Biochemist: Which surface of methylthioribulose-1-phosphate dehydratase from Bacillus cereus does this 69-residue minibinder cover?

The target is: MKQLFRQWYDLSEIKKELTTRNWFPATSGNISIKVSHEPLTFLITASGKDKTKTTPDDFLLVDHLGVPVLETELRPSAETILHTHIYNNTNAGCVLHVHTTDNNVITNLYSDAVTLQNQEIIKALDIWEEGATINIPIIENHAHIPTLGENFRKHIQGDSGAVLIRNHGITVWGRDSFDAKKRLEAYEFLFQFHIKLLSIQGGVSNGANSYS

The starting binder is: GRQARLFRKLLKAFIGAEENGLPEVDADFVLDAFDEYDELEDVVDRVLEKIEEVSEDGEQLARIRRRVA

Structural biologist: It covers the target's first helix, including aromatic Phe5, Trp8 and Tyr9, and a neighboring loop from Thr54 to Asp57. All structures and binding effects here are computed, not measured.

Biochemist: The first step is F7L+K12L+E19S+E39M. What happens?

Structural biologist: Binder Phe7 rests against target Leu4 and Phe5, Lys12 against Pro56, and Glu39 against Met1, while Glu19 grazes Thr54. The predicted effect is negative. The binder can no longer be placed reliably, so no single swap can be blamed.

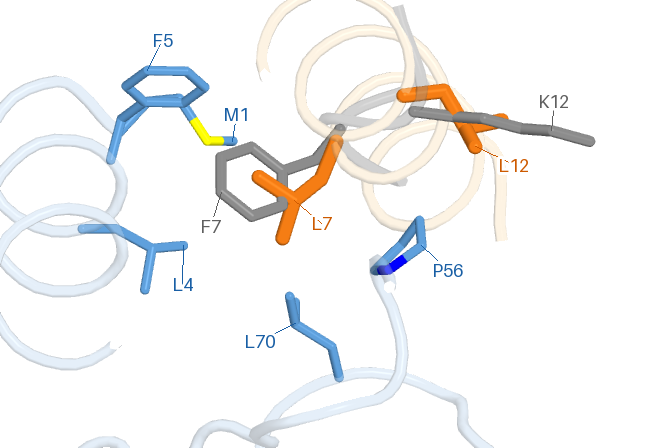
F7L+K12L near target Met1, Leu4, Phe5 and Pro56, with old side chains gray, new ones orange and target residues blue. In every panel, a dashed line is a polar contact in that particular model; some don't hold up in repeat predictions, and the text doesn't count them.

Biochemist: And F7Y+F14L+I15N+D42Y?

Structural biologist: Besides Phe7, this replaces binder Phe14, which meets target Phe5 and Tyr9, and Ile15, nestled against target Trp8, Thr54, Thr55 and Pro56. Binder Asp42 makes only glancing contact. The step is computed to be strongly unfavorable. Its pose is uncertain, but shrinking one hydrophobic side chain and making others more polar plausibly spoils the first helix's binding face.

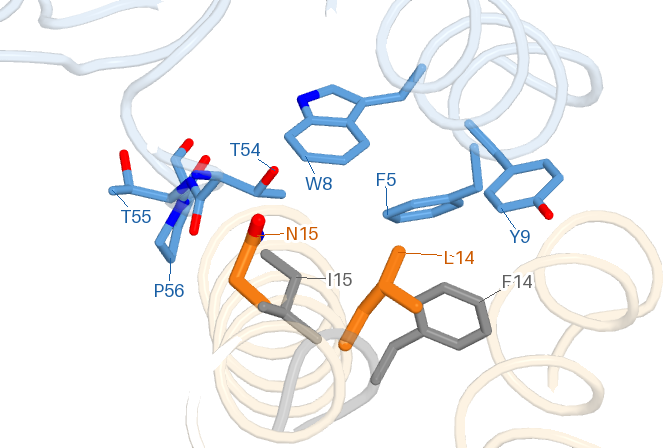
I15N+F14L beside target Phe5, Trp8, Tyr9 and Pro56.

Biochemist: What about R46K+I64L+V68I?

Structural biologist: Binder Arg46 leans on target Phe5; the other two, in the binder's fourth helix, have no lasting contact. The predicted effect is neutral. Lysine still meets Phe5, probably because it offers a similar aliphatic stem. The starting design remains the current lead.

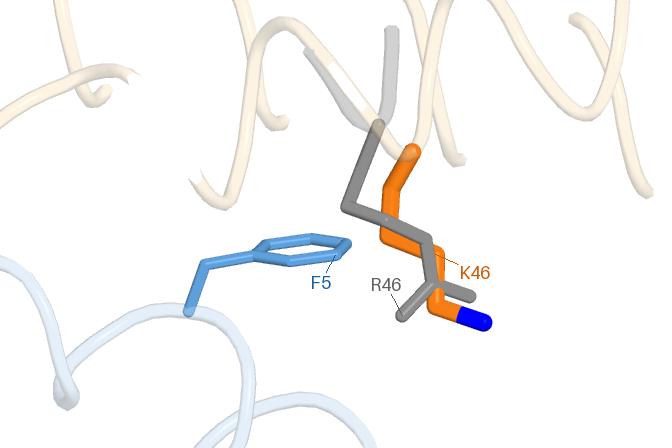
R46K beside target Phe5.

Biochemist: How does R5Y+I15H+V43I fare?

Structural biologist: Binder Arg5 has no steady partner, Ile15 sits between target Trp8 and the loop, and Val43 touches target Phe5. This version is inferior by the score, with no dependable pose. A polar imidazole may replace isoleucine poorly, though that swap isn't isolated.

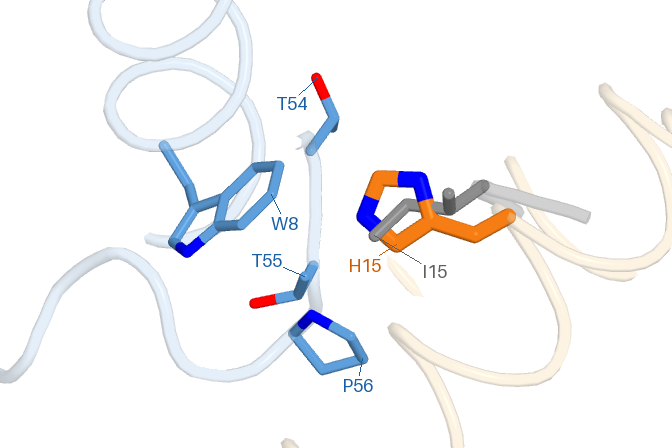
I15H with target Trp8, Thr54, Thr55 and Pro56.

Biochemist: And F14Y+I15H+E39V+R46W?

Structural biologist: Binder Phe14 and Ile15 cover the target's aromatic patch, Glu39 touches its Met1, and Arg46 its Phe5. The combination is computed to be unfavorable. Placement is again unclear; added polarity at binder positions 14 and 15 is a possible cause.

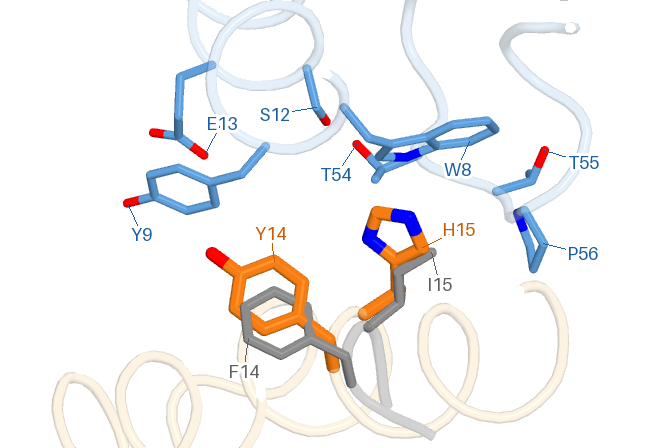
I15H+F14Y near target Trp8, Tyr9, Glu13 and Pro56.

Biochemist: What does F7Y+R8H+R46D do?

Structural biologist: Binder Phe7 and Arg46 both contact target Phe5, and Arg8 forms a salt bridge with target Asp57. The predicted effect is strongly negative. The new contacts can't be trusted, but a hydroxyl and a carboxylate could be costly to bury near that ring.

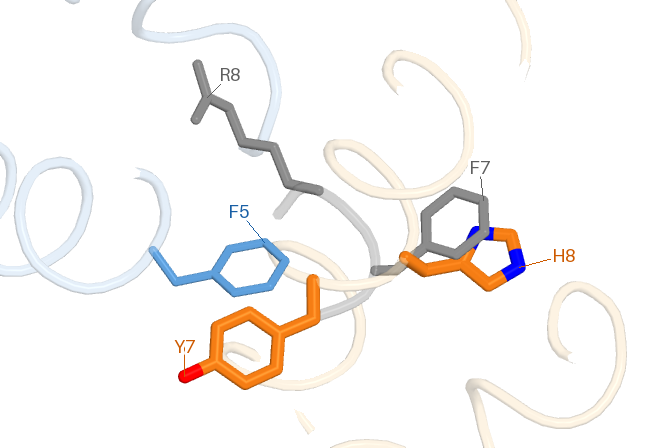
F7Y+R8H with target Phe5, the old binder overlaid on the new pose.

Biochemist: Next is F7S+I15T+V43W.

Structural biologist: All three binder residues make hydrophobic contacts, Phe7 and Val43 with target Phe5, and Ile15 with target Trp8 and the loop. The result is far inferior by the score. No reliable arrangement emerges. Serine and threonine offer less nonpolar surface, and tryptophan might crowd the interface.

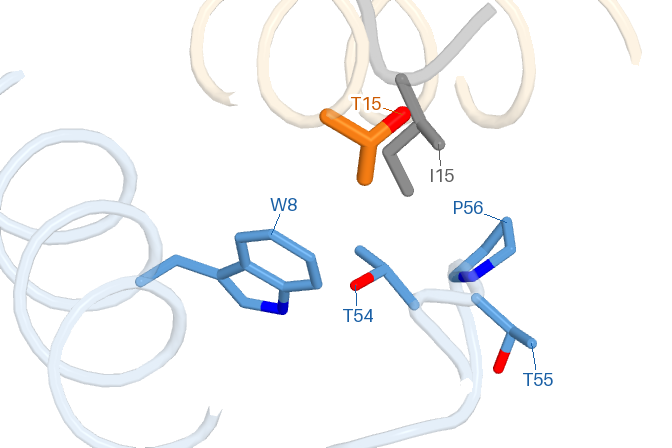
I15T against target Trp8, Thr54, Thr55 and Pro56.

Biochemist: And R5H+F7V+V43G?

Structural biologist: Binder Arg5 is free of the target, while Phe7 touches its Leu4 and Phe5, and Val43 its Phe5. The predicted effect is strongly positive, making this the current lead. Val7 meets target Met1 and Leu4; His5 and Gly43 have no steady partners. Binder Gln3, Ala27 and Leu31 gain contacts with target Leu70, Tyr9 and Lys2, respectively. Smaller side chains may let the binder settle differently, but the credit can't be divided.

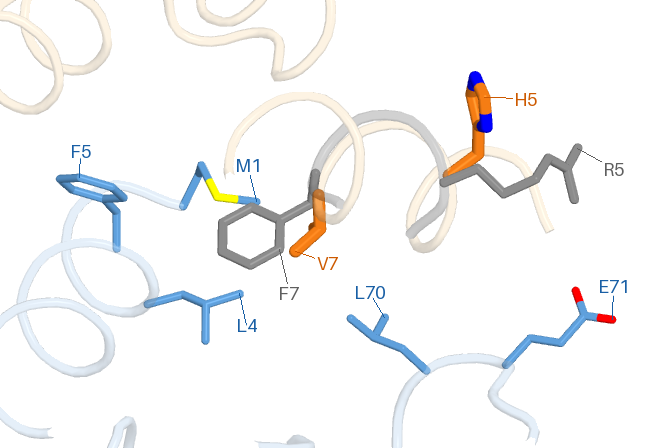
F7V+R5H with target Met1, Leu4, Phe5 and Leu70.

Biochemist: From there, what of V7F+G16A+D26S+D45N?

Structural biologist: Of these, only binder Val7 contacts the target, at Met1 and Leu4. The step is computed to be favorable, and all four swaps carry forward. The restored Phe7 keeps those contacts and reaches target Phe5 too. That may help, as may alanine's greater helix propensity at binder position 16.

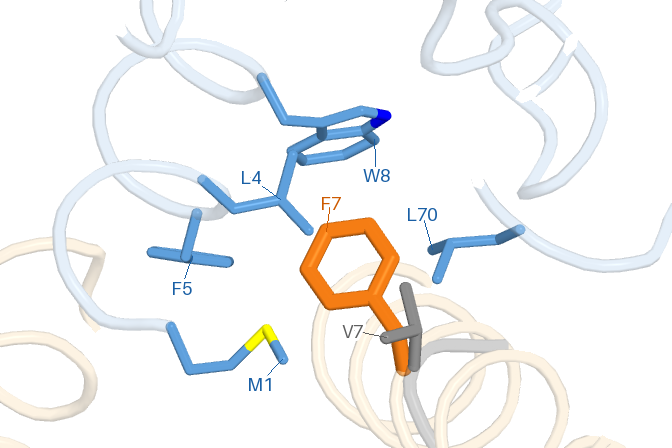
V7F among target Met1, Leu4, Phe5 and Trp8.

Biochemist: How about G1N+R8H+E18N+L31A?

Structural biologist: Binder Gly1 hydrogen-bonds through its backbone to target Glu71. Arg8 and Glu18 pair with target Asp57 and Lys16, and Leu31, in the second helix, lies against target Lys2, Phe5 and Arg6. The predicted effect is negative. The backbone bond survives and His8 hydrogen-bonds to Asp57, but both salt bridges go and Ala31 misses Phe5. New salt bridges from binder Asp28 and Asp32 apparently don't compensate.

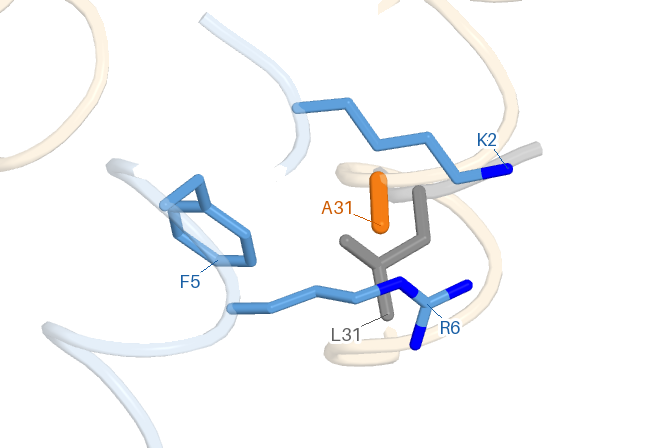
L31A beside target Lys2, Phe5 and Arg6.

Biochemist: And H5R+R8T+E18Q?

Structural biologist: Binder His5 has no partner, Arg8 pairs with target Asp57, and Glu18 with target Lys16, though near the like-charged Glu13. The variant is level with the current lead by the score and isn't kept. Thr8 only brushes target Pro56 and Gln18 loses contact, suggesting that those salt bridges contribute little overall.

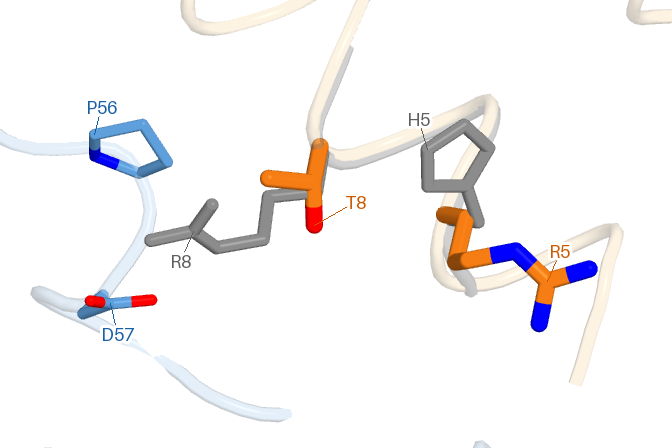
R8T+H5R with target Pro56 and Asp57.

Biochemist: What if it's H5R+R8T+P23K?

Structural biologist: Binder Pro23 is in a loop and, like His5, makes no steady contact; Arg8 has its bridge to target Asp57. The step is computed to be neutral, so the current lead stays. The bridge disappears again, perhaps cheaply because water solvates the separated charges well.

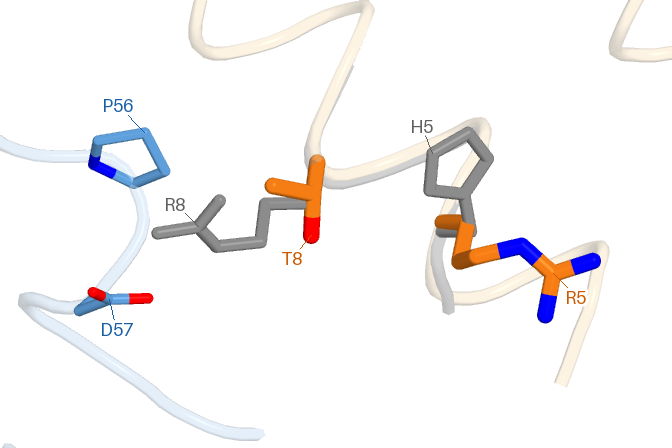
R8T+H5R shown with target Pro56 and Asp57.

Biochemist: What comes of V30W+L31N+F34R+L40W?

Structural biologist: Binder Val30 and Leu31 contact target Phe5, Phe34 covers target Met1 and Lys2, and Leu40 also meets Met1. This is computed to be strongly unfavorable. The tryptophans retain their partners, but Asn31 loses Phe5, Arg34 loses Lys2, and the binder's first helix sheds some packing. Polarity and extra bulk probably disturb a fitted hydrophobic surface.

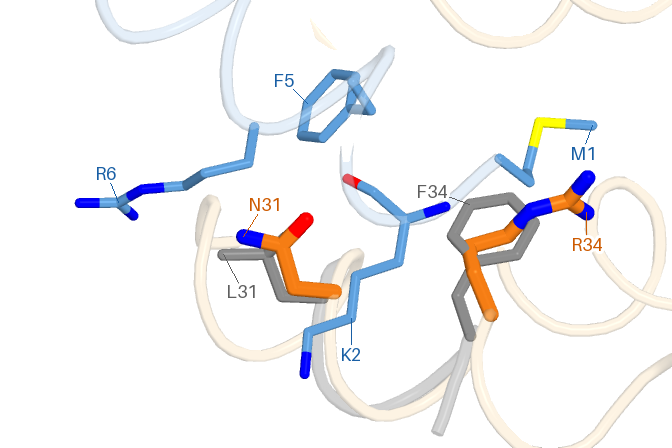
L31N+F34R near target Met1, Lys2, Phe5 and Arg6.

Biochemist: And Q3D+H5R+A27P+E39D?

Structural biologist: Binder Gln3 skims target Leu70 and Ala27 touches target Tyr9; His5 and Glu39 lack steady contacts. The predicted effect is negligible, and nothing carries forward. Asp3 grazes target Met1, and Pro27 still meets Tyr9, possibly tolerated because it lies at the start of a helix.

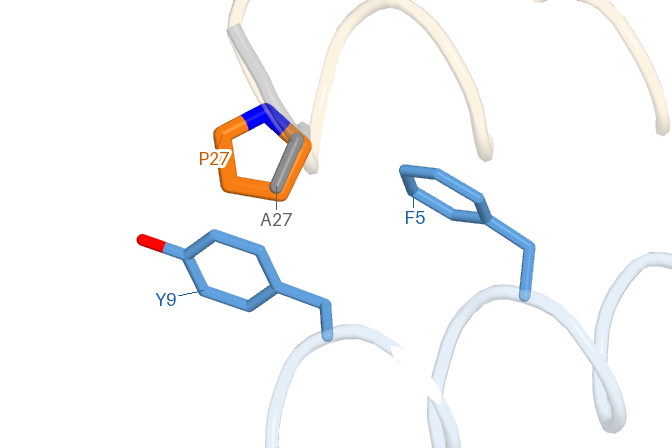
A27P beside target Phe5 and Tyr9.

Biochemist: What about R8E+A16G+E18Q+G43V?

Structural biologist: Binder Arg8 and Glu18 bridge to target Asp57 and Lys16, while Ala16 and Gly43 have no partners. By the score it's about a tie, leaving the current lead in place. Glu8 now puts a negative charge near Asp57, so charge there seems to matter little, although a new contact between binder Phe34 and target Phe5 could mask a cost.

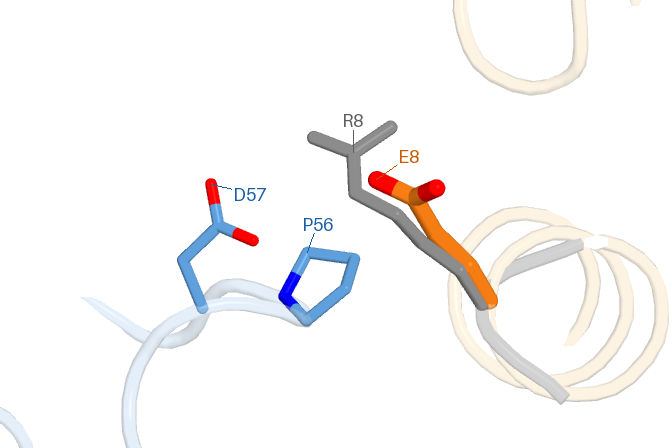
R8E near target Pro56 and Asp57.

Biochemist: And R8T+P23K+E39D+G43V?

Structural biologist: Here only binder Arg8 has a steady partner, target Asp57. The result is slightly superior by the score and becomes the current lead. Thr8 grazes target Pro56, and the other new residues make no lasting contact. Target Phe5 gains binder Phe34 but loses binder Leu10, so the contacts don't clearly explain the small gain.

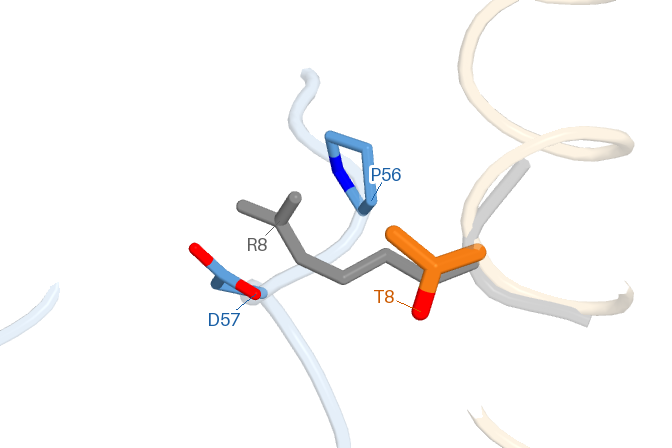
R8T beside target Pro56 and Asp57.

Biochemist: How does T8R+D39E+R65K+A69Q compare?

Structural biologist: Binder Thr8 just reaches target Pro56, and the rest have no stable contact. The predicted effect is neutral, so these aren't adopted. Arg8 recovers the bridge to target Asp57, further evidence that it is dispensable.

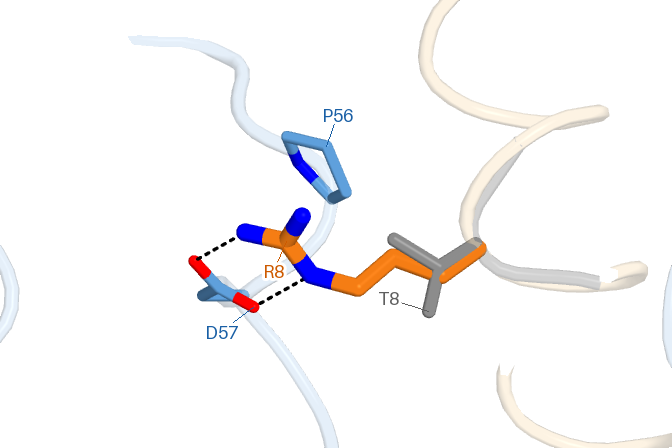
T8R with target Pro56 and Asp57.

Biochemist: Next, A4E+I15Q+V30Y+L31D.

Structural biologist: Binder Ala4 skims target Leu70 and Glu71, Ile15 fits against target Trp8 and the loop, and Val30 and Leu31 share target Phe5. The step is computed to be unfavorable. Gln15 hydrogen-bonds to the backbone of target Thr55 but loses Trp8; Asp31 pairs with target Arg6 but loses Phe5. Binder Gly1 also loses its hydrogen bond. The new polar interactions seem a poor trade for packing on aromatic rings.

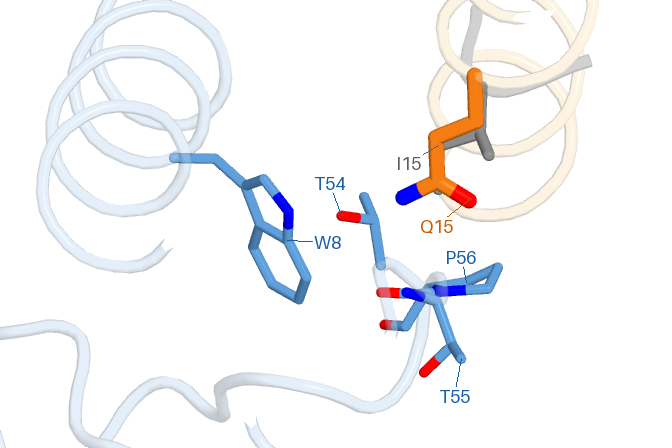
I15Q among target Trp8, Thr54, Thr55 and Pro56.

Biochemist: And F7Y+F14V+I15N?

Structural biologist: Binder Phe7 covers target Met1, Leu4 and Phe5; Phe14 spans target Phe5, Trp8 and Tyr9; and Ile15 meets Trp8 and the loop. The predicted effect is negative. Tyr7 loses Phe5, Val14 keeps only Phe5, and Asn15 hardly reaches its neighbors. Thinner coverage of the aromatic patch is the likely reason.

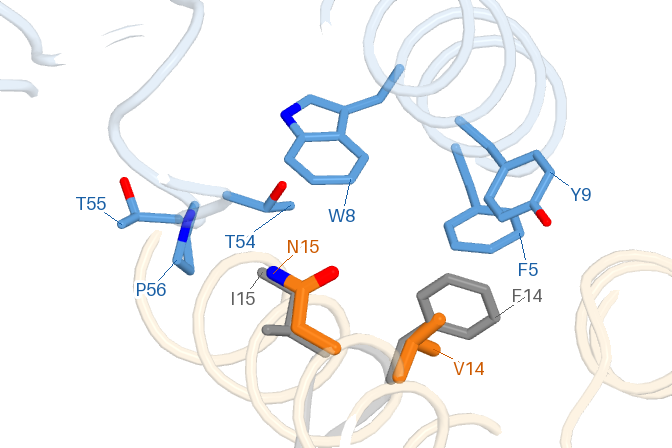
I15N+F14V with target Phe5, Trp8, Tyr9 and Pro56.

Biochemist: Which design is best overall?

Structural biologist: The one carrying R5H+R8T+G16A+P23K+D26S+E39D+D45N relative to the start. It is far superior by the score, with a confidently predicted interface. Binder Phe7 and Val43 have both returned, and none of the retained swaps makes substantial target contact, so the gain may be indirect, through folding or positioning.

Its sequence is: GRQAHLFTKLLKAFIAAEENGLKEVSADFVLDAFDEYDDLEDVVNRVLEKIEEVSEDGEQLARIRRRVA

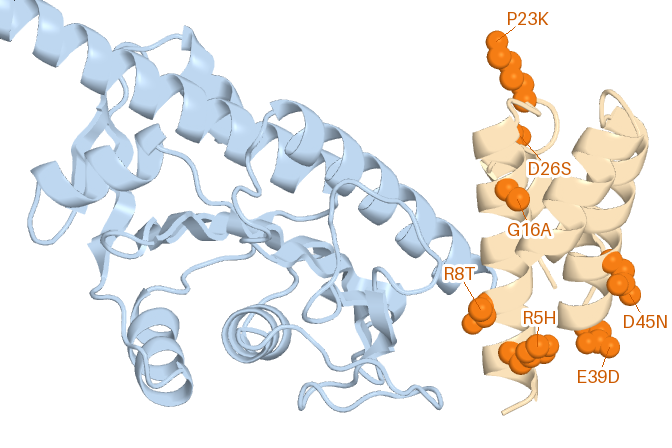
The whole final complex, with the target pale blue, the binder pale orange and side chains that differ from the start as orange spheres.

Biochemist: So what does this target want from a binder?

Structural biologist: The predictions favor hydrophobic coverage of target Phe5, Trp8, Tyr9 and Pro56. The binder's first helix supplies phenylalanines at 7 and 14 and aliphatic Leu11 and Ile15, though Leu11 is never varied. Binder Val30, Leu31, Phe34 and Leu40 extend that nonpolar surface toward the target's N-terminus, and alanine or proline at 27 suits target Tyr9.

At the edge, binder Gly1, Glu18 and Asp35 make polar contacts with target Glu71, Lys16 and Lys2, but salt bridges from positions 8 and 18 appear optional. Because the swaps come in groups, individual preferences remain inferences. Still, the predictions favor keeping polar side chains out of binder positions 7, 14, 15, 31 and 34, avoiding smaller ones at 14 and 31, and preserving contact with the target's aromatic rings over gaining a hydrogen bond or salt bridge.